The surface this nanobody covers lies near the N-terminus of its target, a putative pterin-4-alpha-carbinolamine dehydratase from Actinomycetota. It consists of one face of a helix and a short neighbouring strand. All structures and outcomes here are computed, and none has been confirmed by experiment.

Target sequence: MADLLNPDALHHSLHELDGWNGTTEQLSKTYEFPDFAAAIAFVDRVAEHAEAMDHHPDIHVRWNKVTLEIASHAAGGVTQECVELARRADAALQRGSADLRDR

Starting nanobody: QVQLVESGGGLVQAGGSLRLSCAASRSSSIVLAMGWYRQAPGKQRELVADIKDSGITNYADSVKGRFTIARDNAKNTAYLQMNSLKPEDTAVYYCNAFTYNGIYRLLWGQGTQVTVSS

A model of the two together, with the target as the first chain:
């Protein structure tokens, strides 16, 4: 049985993440992009990580905004696997904008 | 919406003191913890101190014995007393708050500059 995060563990995880919030049942973050094409490209990068982890977020796209909602249905809430998917989503955002310039 | 209002930064000579304030205004949320982080140019943001609503505190090794965090739960305000300041304490200081009103959030202030001259 995967360990569900209690509020203290969630607090720690929110510090390791950028701009995520939620409950012990679900993590959530909304990203904003310059346009729809950038939003869809981000969704595709997140999908690659979700397939690799066999752990899939709910994804909502509203024009240039993408909302990810992450939970473990099997565990009944937020687990460390959820936090790892959230971390990969944040990394997928930053890789496209900063990787080649930040030396 | 909960907003964090920081104050108390400024310029001070080495060996001096400053007191930072951070108030979580307009809060119907429970403020479970508050903390101070700092970021110097070209460096990553690092923990300085935090305090839970229970009063339990945590400090970075680099500030232990010099800095004291305190909290007024009635005002949802955290204070950072910084004594024996050194040039290496120069940074932008950010307040944060871990809040709950059905959703857990980690909120950040805009930051206040602290500059310690030698």
């Amino acid at each position: 049985m995967a360990d569900l995060l209690n509020p203290d563990a969630l607090h720690h995880s929110l510090h390791e993440l950028d701009g995520w919030n939620g409950t012990t049942e679900q993590l959530s973050k909304t990203y904003e992009f310059p346009d729809f094409a950038a939003a869809i490209a981000f969704v595709d990068r997140v999908a690659e990580h979700a397939e690799a982890m066999d752990h899939h977020p709910d994804i909502h796209v509203r024009w240039n905004k993408v909302t990810l909602e992450i939970a473990s249905h099997a565990a009944g809430g937020v687990t460390q696997e959820c936090v790892e998917l959230a971390r990969r989503a944040d990394a997928a955002l930053q890789r496209g904008s900063a990787d080649l310039r930040d030396r | 919406q909960v907003q964090l209002v920081e104050s108390g930064g400024g310029l001070v000579q080495a060996g001096g003191s400053l007191r930072l304030s951070c108030a979580a205004s307009r809060s119907s949320s429970i403020v479970l913890a508050m903390g101070w982080y700092r970021q110097a140019p070209g460096k990553q943001r690092e923990l300085v101190a935090d305090i839970k609503d229970s009063g339990i505190t945590n400090y970075a090794d680099s500030v232990k014995g010099r800095f004291t965090i305190a909290r007024d739960n009635a005002k949802n305000t955290a204070y950072l007393q910084m004594n024996s300041l050194k040039p290496e304490d120069t940074a932008v200081y950010y307040c944060n708050a871990f809040t709950y009103n059905g959703i857990y959030r980690l909120l950040w202030g805009q930051g206040t500059q602290v500059t310690v001259s030698s």

Numbering runs sequentially along each chain, without an antibody scheme. At the start, the binder's CDR3 does most of the work: Phe98, Tyr104 and Leu106 lie against the target helix, while Ile103, Tyr104 and Arg105 meet the strand. Target His15 hydrogen-bonds to binder Tyr37 and Asn96, and target Asp8 forms a salt bridge with binder Lys52.

## Candidate 1

A first look at Leu32→Val with Leu106→Tyr suggests weaker predicted binding. Position 32, in CDR1, has no steady contact either way. Leu106 rests on target Leu14 and His15; the tyrosine packs on His11 and Leu14 and hydrogen-bonds to the backbone of Leu14, His15 and Gly22. However, the pose shifts, and binder Asn96 loses its bond to His15, which may offset those gains. The starting design stays.

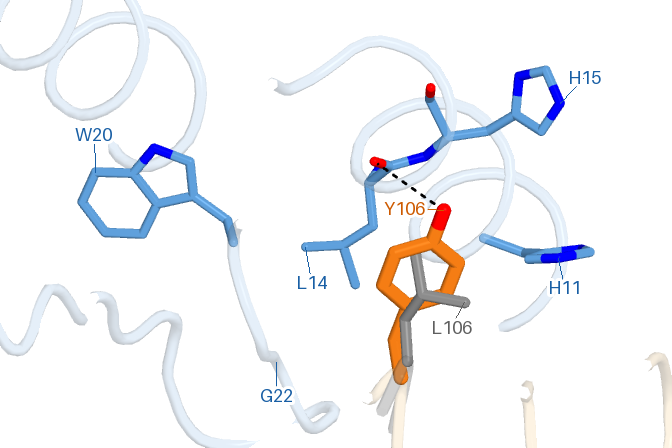
Leu106→Tyr near target His11, Leu14, His15 and Gly22, with the old binder laid onto the new pose; old side chains are gray, new ones orange and target residues blue. Only one of the repeated predictions is pictured each time, with dashes for its possible hydrogen bonds; some don't hold up in repeat predictions, and the text doesn't count them.

## Candidate 2

For Ile103→Leu with Tyr104→Met, predicted affinity falls far below the starting design's. The binder can no longer be placed reliably. Tyr104 ordinarily covers target Pro7, Leu10 and Thr23, and a flexible methionine may be a poor stand-in for its flat ring, though the neighbouring substitution could also be responsible.

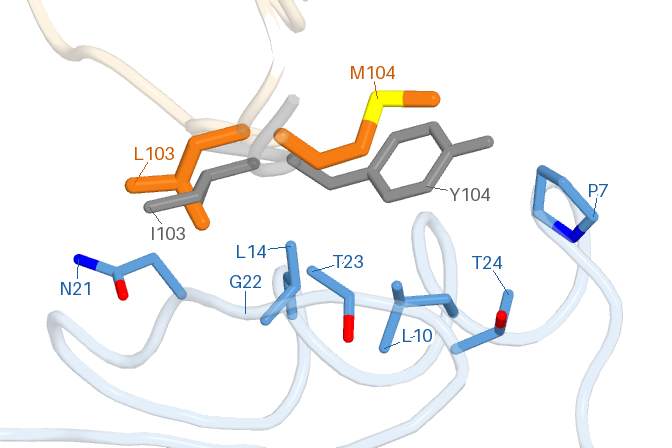
Tyr104→Met and Ile103→Leu laid onto the earlier pose, near target Pro7, Leu10 and Asn21 to Thr24.

## Candidate 3

With Ser54→Asp and Ile103→Val, the binder is predicted to hold about as tightly as before. Position 54, in CDR2, makes no lasting contact. Valine keeps isoleucine's β-branch and its packing against target Asn21 and Gly22, so the extra carbon seems dispensable in this pose. Neither substitution is kept.

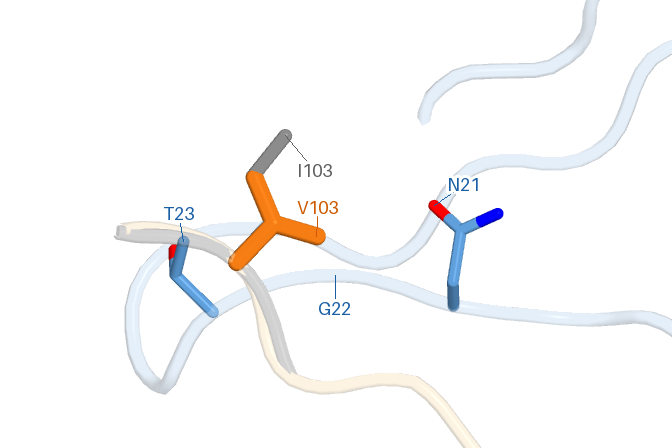
Ile103→Val beside target Asn21, Gly22 and Thr23.

## Candidate 4

The variant carrying Gly102→Glu and Ile103→Asn is expected to associate far less readily. No dependable pose emerges. Gly102 only grazes target Thr23, but glycine permits backbone turns that glutamate disfavors, and asparagine makes a hydrophobic contact polar. Either could unsettle CDR3.

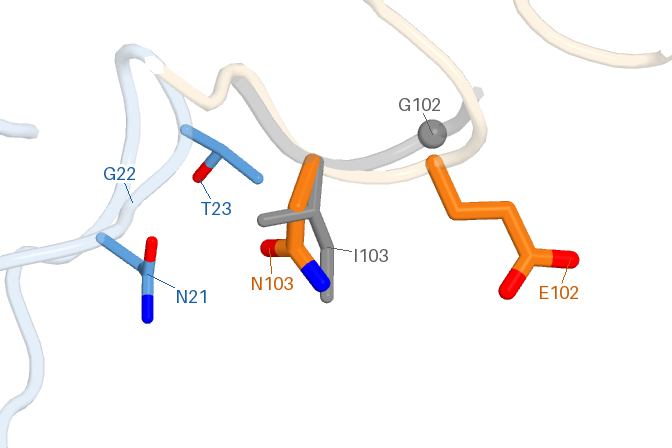
Ile103→Asn and Gly102→Glu near target Asn21, Gly22 and Thr23.

## Candidate 5

Lys52→Tyr with Ile103→Leu seems, in the prediction, to hurt binding badly. The binder's placement is uncertain. Tyrosine cannot supply the lysine's salt bridge to target Asp8, and leucine moves the branch point of the side chain facing Asn21 and Gly22. Both candidates with Leu103 fare poorly, but neither tests it alone.

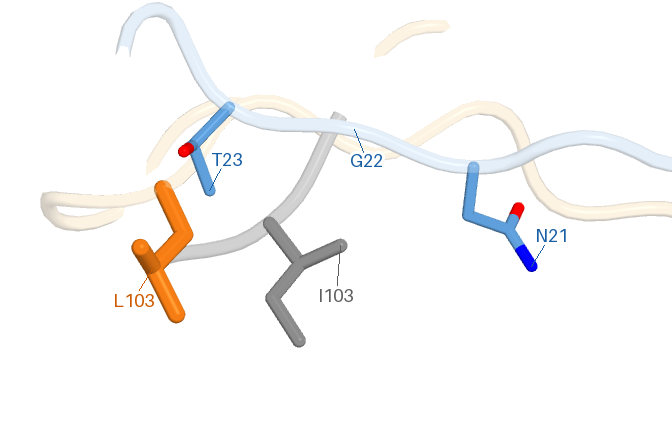
Ile103→Leu beside target Asn21, Gly22 and Thr23.

## Candidate 6

For Ala33→Leu with Phe98→Val, computed affinity declines steeply. No credible pose remains. Both binder positions face target His11: Ala33 brushes it and Phe98 packs against it. Leucine may crowd that spot, while valine may be too short to replace the ring.

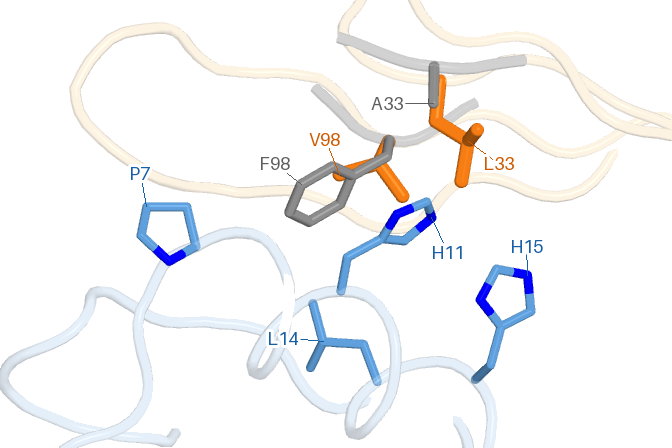
Phe98→Val and Ala33→Leu laid onto the earlier pose, near target Pro7, His11, Leu14 and His15.

## Candidate 7

With Phe98→Asp and Tyr104→Leu, the modelled binder grips far less tightly. It has no well-defined position on the target. Two rings that cover target Pro7, Leu10 and His11 disappear together, and one gives way to a carboxylate, which is generally costly to bury.

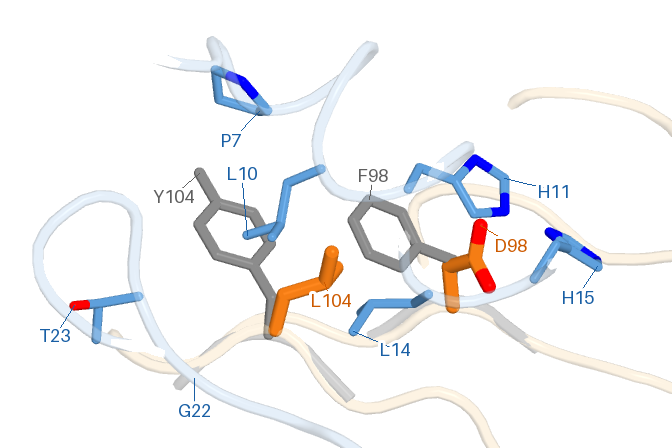
Tyr104→Leu and Phe98→Asp laid onto the earlier pose, near target Pro7, Leu10, His11 and Thr23.

## Candidate 8

The Phe98→Met, Tyr104→Phe variant is predicted to associate much less readily. Although both substitutions preserve hydrophobic bulk, the pose becomes unreliable. The ring against target His11 may matter, or the tyrosine hydroxyl may. The starting contacts show no hydrogen bond for that hydroxyl, since Tyr104 bonds to target Gly22 through its backbone.

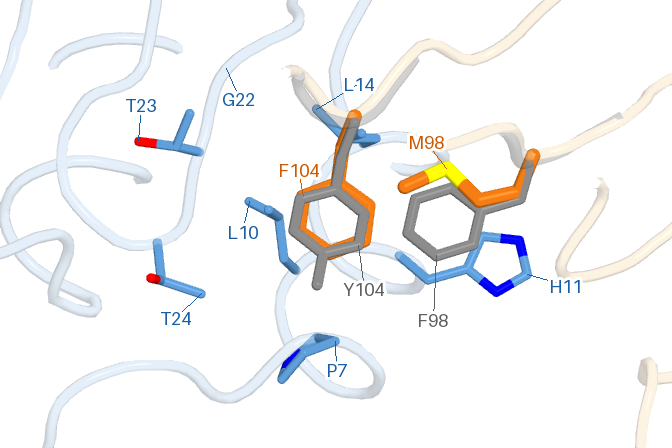
Tyr104→Phe and Phe98→Met laid onto the earlier pose, near target Pro7, Leu10, His11, Gly22 and Thr23.

## Candidate 9

Asn58→Lys with Asn96→Asp appears to help predicted binding. Position 58, in CDR2, has no steady contact before or after. Asp96 retains the hydrogen bond to target His15, while binder Arg105 stops packing on Asn21. A carboxylate can be a stronger partner for histidine than an amide, especially if the histidine is protonated. That is a plausible explanation, although Lys58 may contribute indirectly. Both substitutions carry forward into the best design so far.

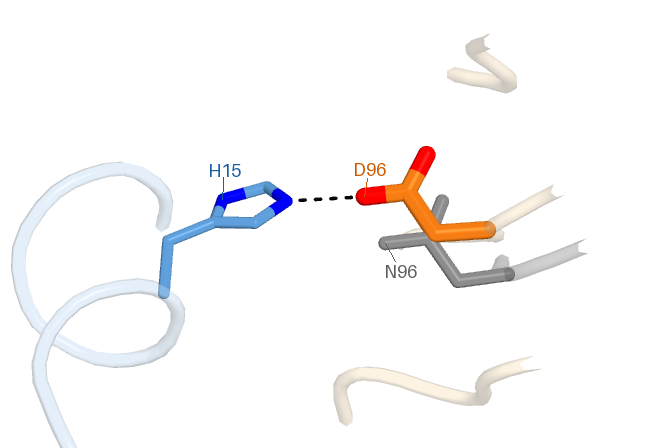
Asn96→Asp beside target His15.

## Candidate 10

For Phe98→Glu with Leu106→Phe, expected affinity drops far below that of the best design so far. No trustworthy pose is found. Glutamate puts a charge where a ring lay on target His11, and phenylalanine adds bulk beside Leu14 and His15. This candidate alone cannot separate the two effects.

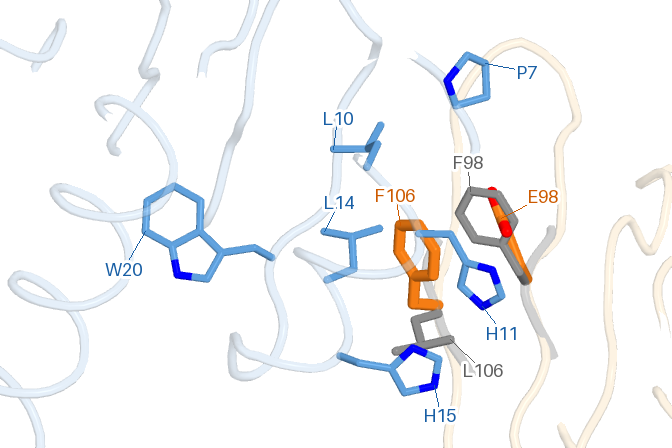
Leu106→Phe and Phe98→Glu laid onto the earlier pose, near target His11, Leu14 and His15.

## Candidate 11

With Leu106→Phe and Leu107→Arg, the binder is predicted to bind more tightly. Phe106 keeps leucine's contacts with target Leu14 and His15, adds His11, and forms a backbone hydrogen bond with Gly22. Arg107 packs on Asn21, whereas Leu107 had no steady partner.

The pose shifts as well. Binder Phe98 reaches target Pro7, Ile103 moves from Asn21 and Gly22 to Thr23 and Glu25, and the salt bridge from Lys52 to target Asp8 is lost. Candidate 1 shows a similar move, but here position 96 keeps its bond to His15. Broader coverage of helix and strand probably explains the gain, and Glu98 now looks the likelier problem in candidate 10. Both substitutions join the best design so far.

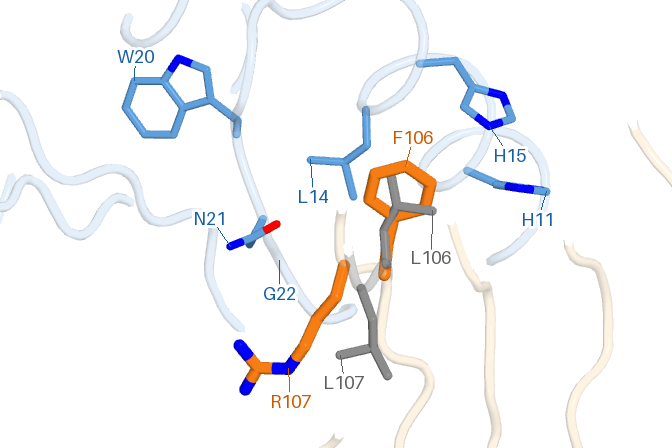
Leu106→Phe and Leu107→Arg near target His11, Leu14, His15, Asn21 and Gly22, with the old binder laid onto the new pose.

## Candidate 12

The variant with Ala33→Gln and Phe106→Trp is computed to associate far less readily. Its pose is unresolved. Both side chains grow near target His11, so crowding is a reasonable guess: a site that accepts one ring at position 106 need not accept two fused rings.

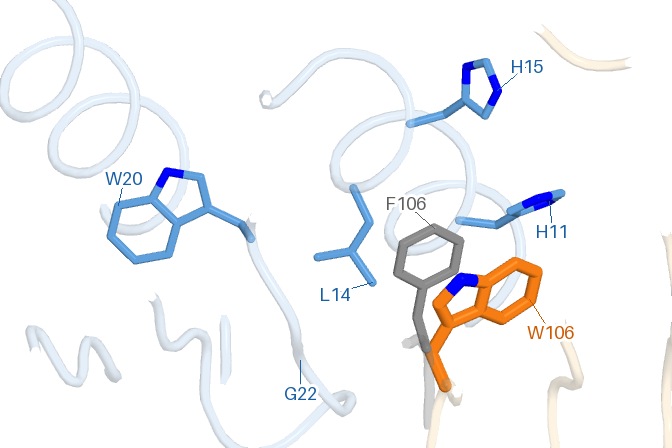
Phe106→Trp near target His11, Leu14, His15, Trp20 and Gly22.

## Candidate 13

Asp96→Ser with Tyr104→Arg looks very damaging to predicted binding. The binder finds no reliable placement. Serine is uncharged and may not reach target His15. In the best design so far, Tyr104 packs on target Pro7 and Thr24 and pairs with the Thr24 backbone. Arginine could keep the backbone bond, but lacks a ring to lay against proline.

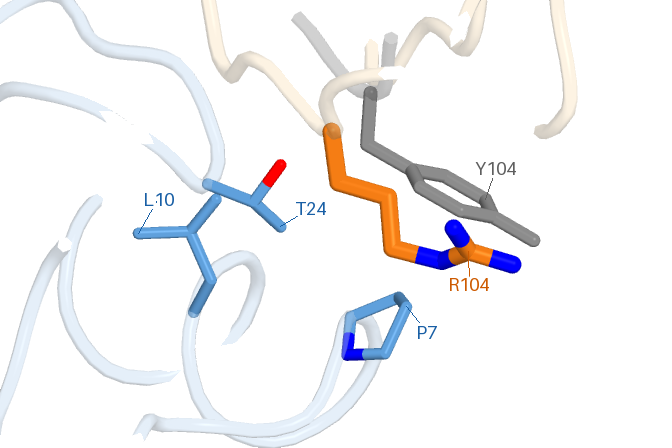
Tyr104→Arg laid onto the earlier pose, near target Pro7, Leu10 and Thr24.

## Candidate 14

For Asp96→Thr with Phe106→His, modelled affinity declines sharply. The pose is again in doubt. Both substitutions alter partners of target His15: threonine removes the carboxylate, and histidine offers a smaller, more polar ring that probably suits nearby Leu14 less well.

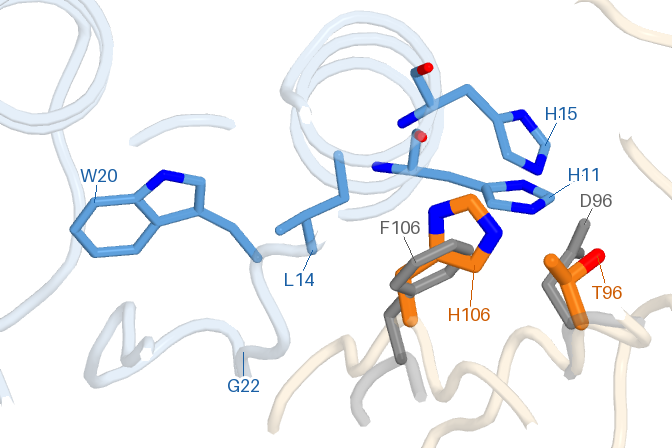
Phe106→His and Asp96→Thr laid onto the earlier pose, near target His11, Leu14 and His15.

## Candidate 15

With Ile103→Val and Arg107→Thr, predicted binding is much looser. This time a pose survives, so the losses are visible. Val103 keeps target Glu25 but lets go of Thr23, and Thr107 only skims Asn21. Valine is tolerated in candidate 3, so either the shifted pose needs isoleucine's reach or losing the arginine accounts for most of the damage.

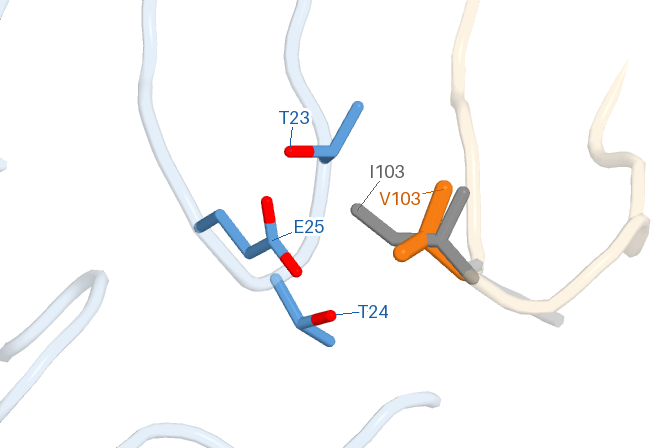
Ile103→Val beside target Thr23, Thr24 and Glu25.

## Candidate 16

The Phe98→Val, Phe106→Met variant is expected to associate much less readily. No convincing pose remains. The two phenylalanines share target His11 and together span Pro7 to His15. Their replacements are hydrophobic too, which suggests that size and flat shape also matter along this helix.

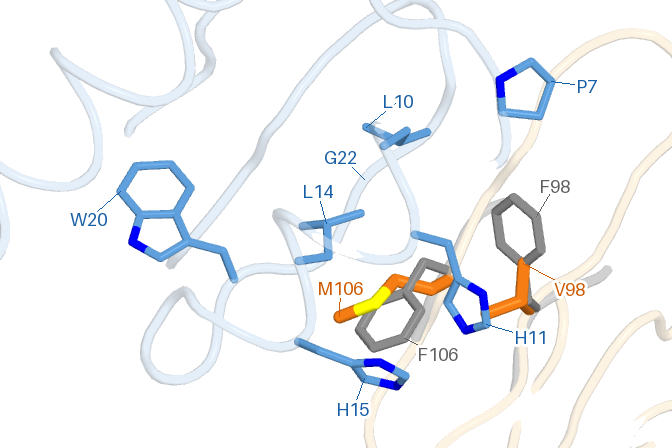
Phe106→Met and Phe98→Val laid onto the earlier pose, near target Pro7, His11, Leu14 and His15.

## Candidate 17

Asp96→Asn with Phe98→Leu seems to weaken predicted binding greatly. The binder cannot be positioned with confidence. Asparagine supports a pose in the starting design, so suspicion falls more on leucine replacing the ring against target Pro7 and His11, though the lost charge may add to the cost.

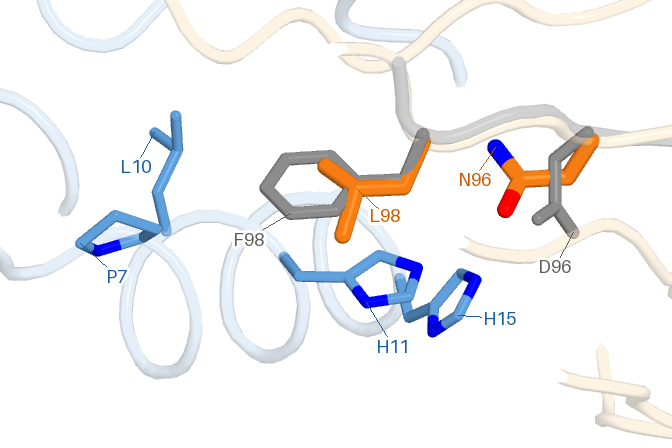
Phe98→Leu and Asp96→Asn laid onto the earlier pose, near target Pro7, His11 and His15.

## The resulting design

Candidate 11 is the best overall, carrying Asn58→Lys, Asn96→Asp, Leu106→Phe and Leu107→Arg. Its predicted binding is far better than the starting design's, with moderate confidence in the modelled interface.

Final nanobody: QVQLVESGGGLVQAGGSLRLSCAASRSSSIVLAMGWYRQAPGKQRELVADIKDSGITKYADSVKGRFTIARDNAKNTAYLQMNSLKPEDTAVYYCDAFTYNGIYRFRWGQGTQVTVSS

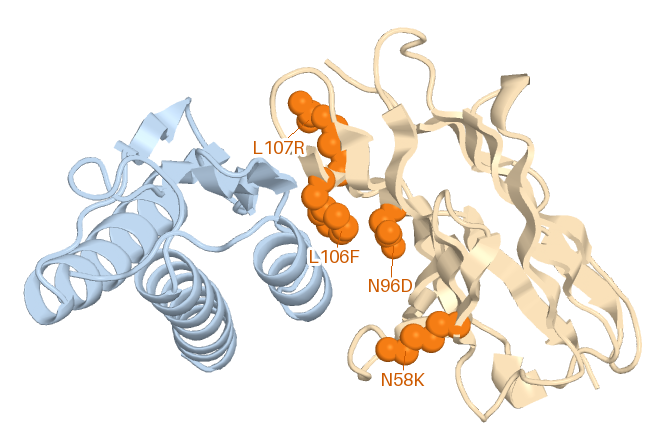
The whole final complex, with the target pale blue, the binder pale orange and side chains that differ from the start as orange spheres.

## What this target wants from a binder

Along the target helix, the predictions favor aromatic side chains: binder Phe98 against Pro7 and His11, Tyr104 against Pro7, and Phe106 across His11, Leu14 and His15. Target His15 also takes hydrogen bonds from binder Tyr37 and from position 96, where aspartate is favored.

Along the strand and the loop beyond it, the favored arrangement combines backbone pairing with side chains that have enough reach. Binder Phe106 and Tyr104 bond to the backbone of target Gly22 and Thr24, Ile103 covers Thr23 and Glu25, Arg105 meets Thr23, and Arg107 lies on Asn21. The framework contributes too: binder Trp108 packs on target His15 and Gly19 and hydrogen-bonds to Trp20 and Asn21, while binder Arg45 forms a salt bridge with target Asp18.

The predictions disfavor replacing Phe98 or Tyr104, enlarging Ala33, putting serine or threonine at 96, putting leucine or asparagine at 103, and shortening 103 and 107 together. At 106, candidates with tyrosine, tryptophan, histidine or methionine all lose ground. Every substitution is tested with a partner, so these preferences are inferences from pairs, and the most consistent is to keep the binder's rings against the target helix.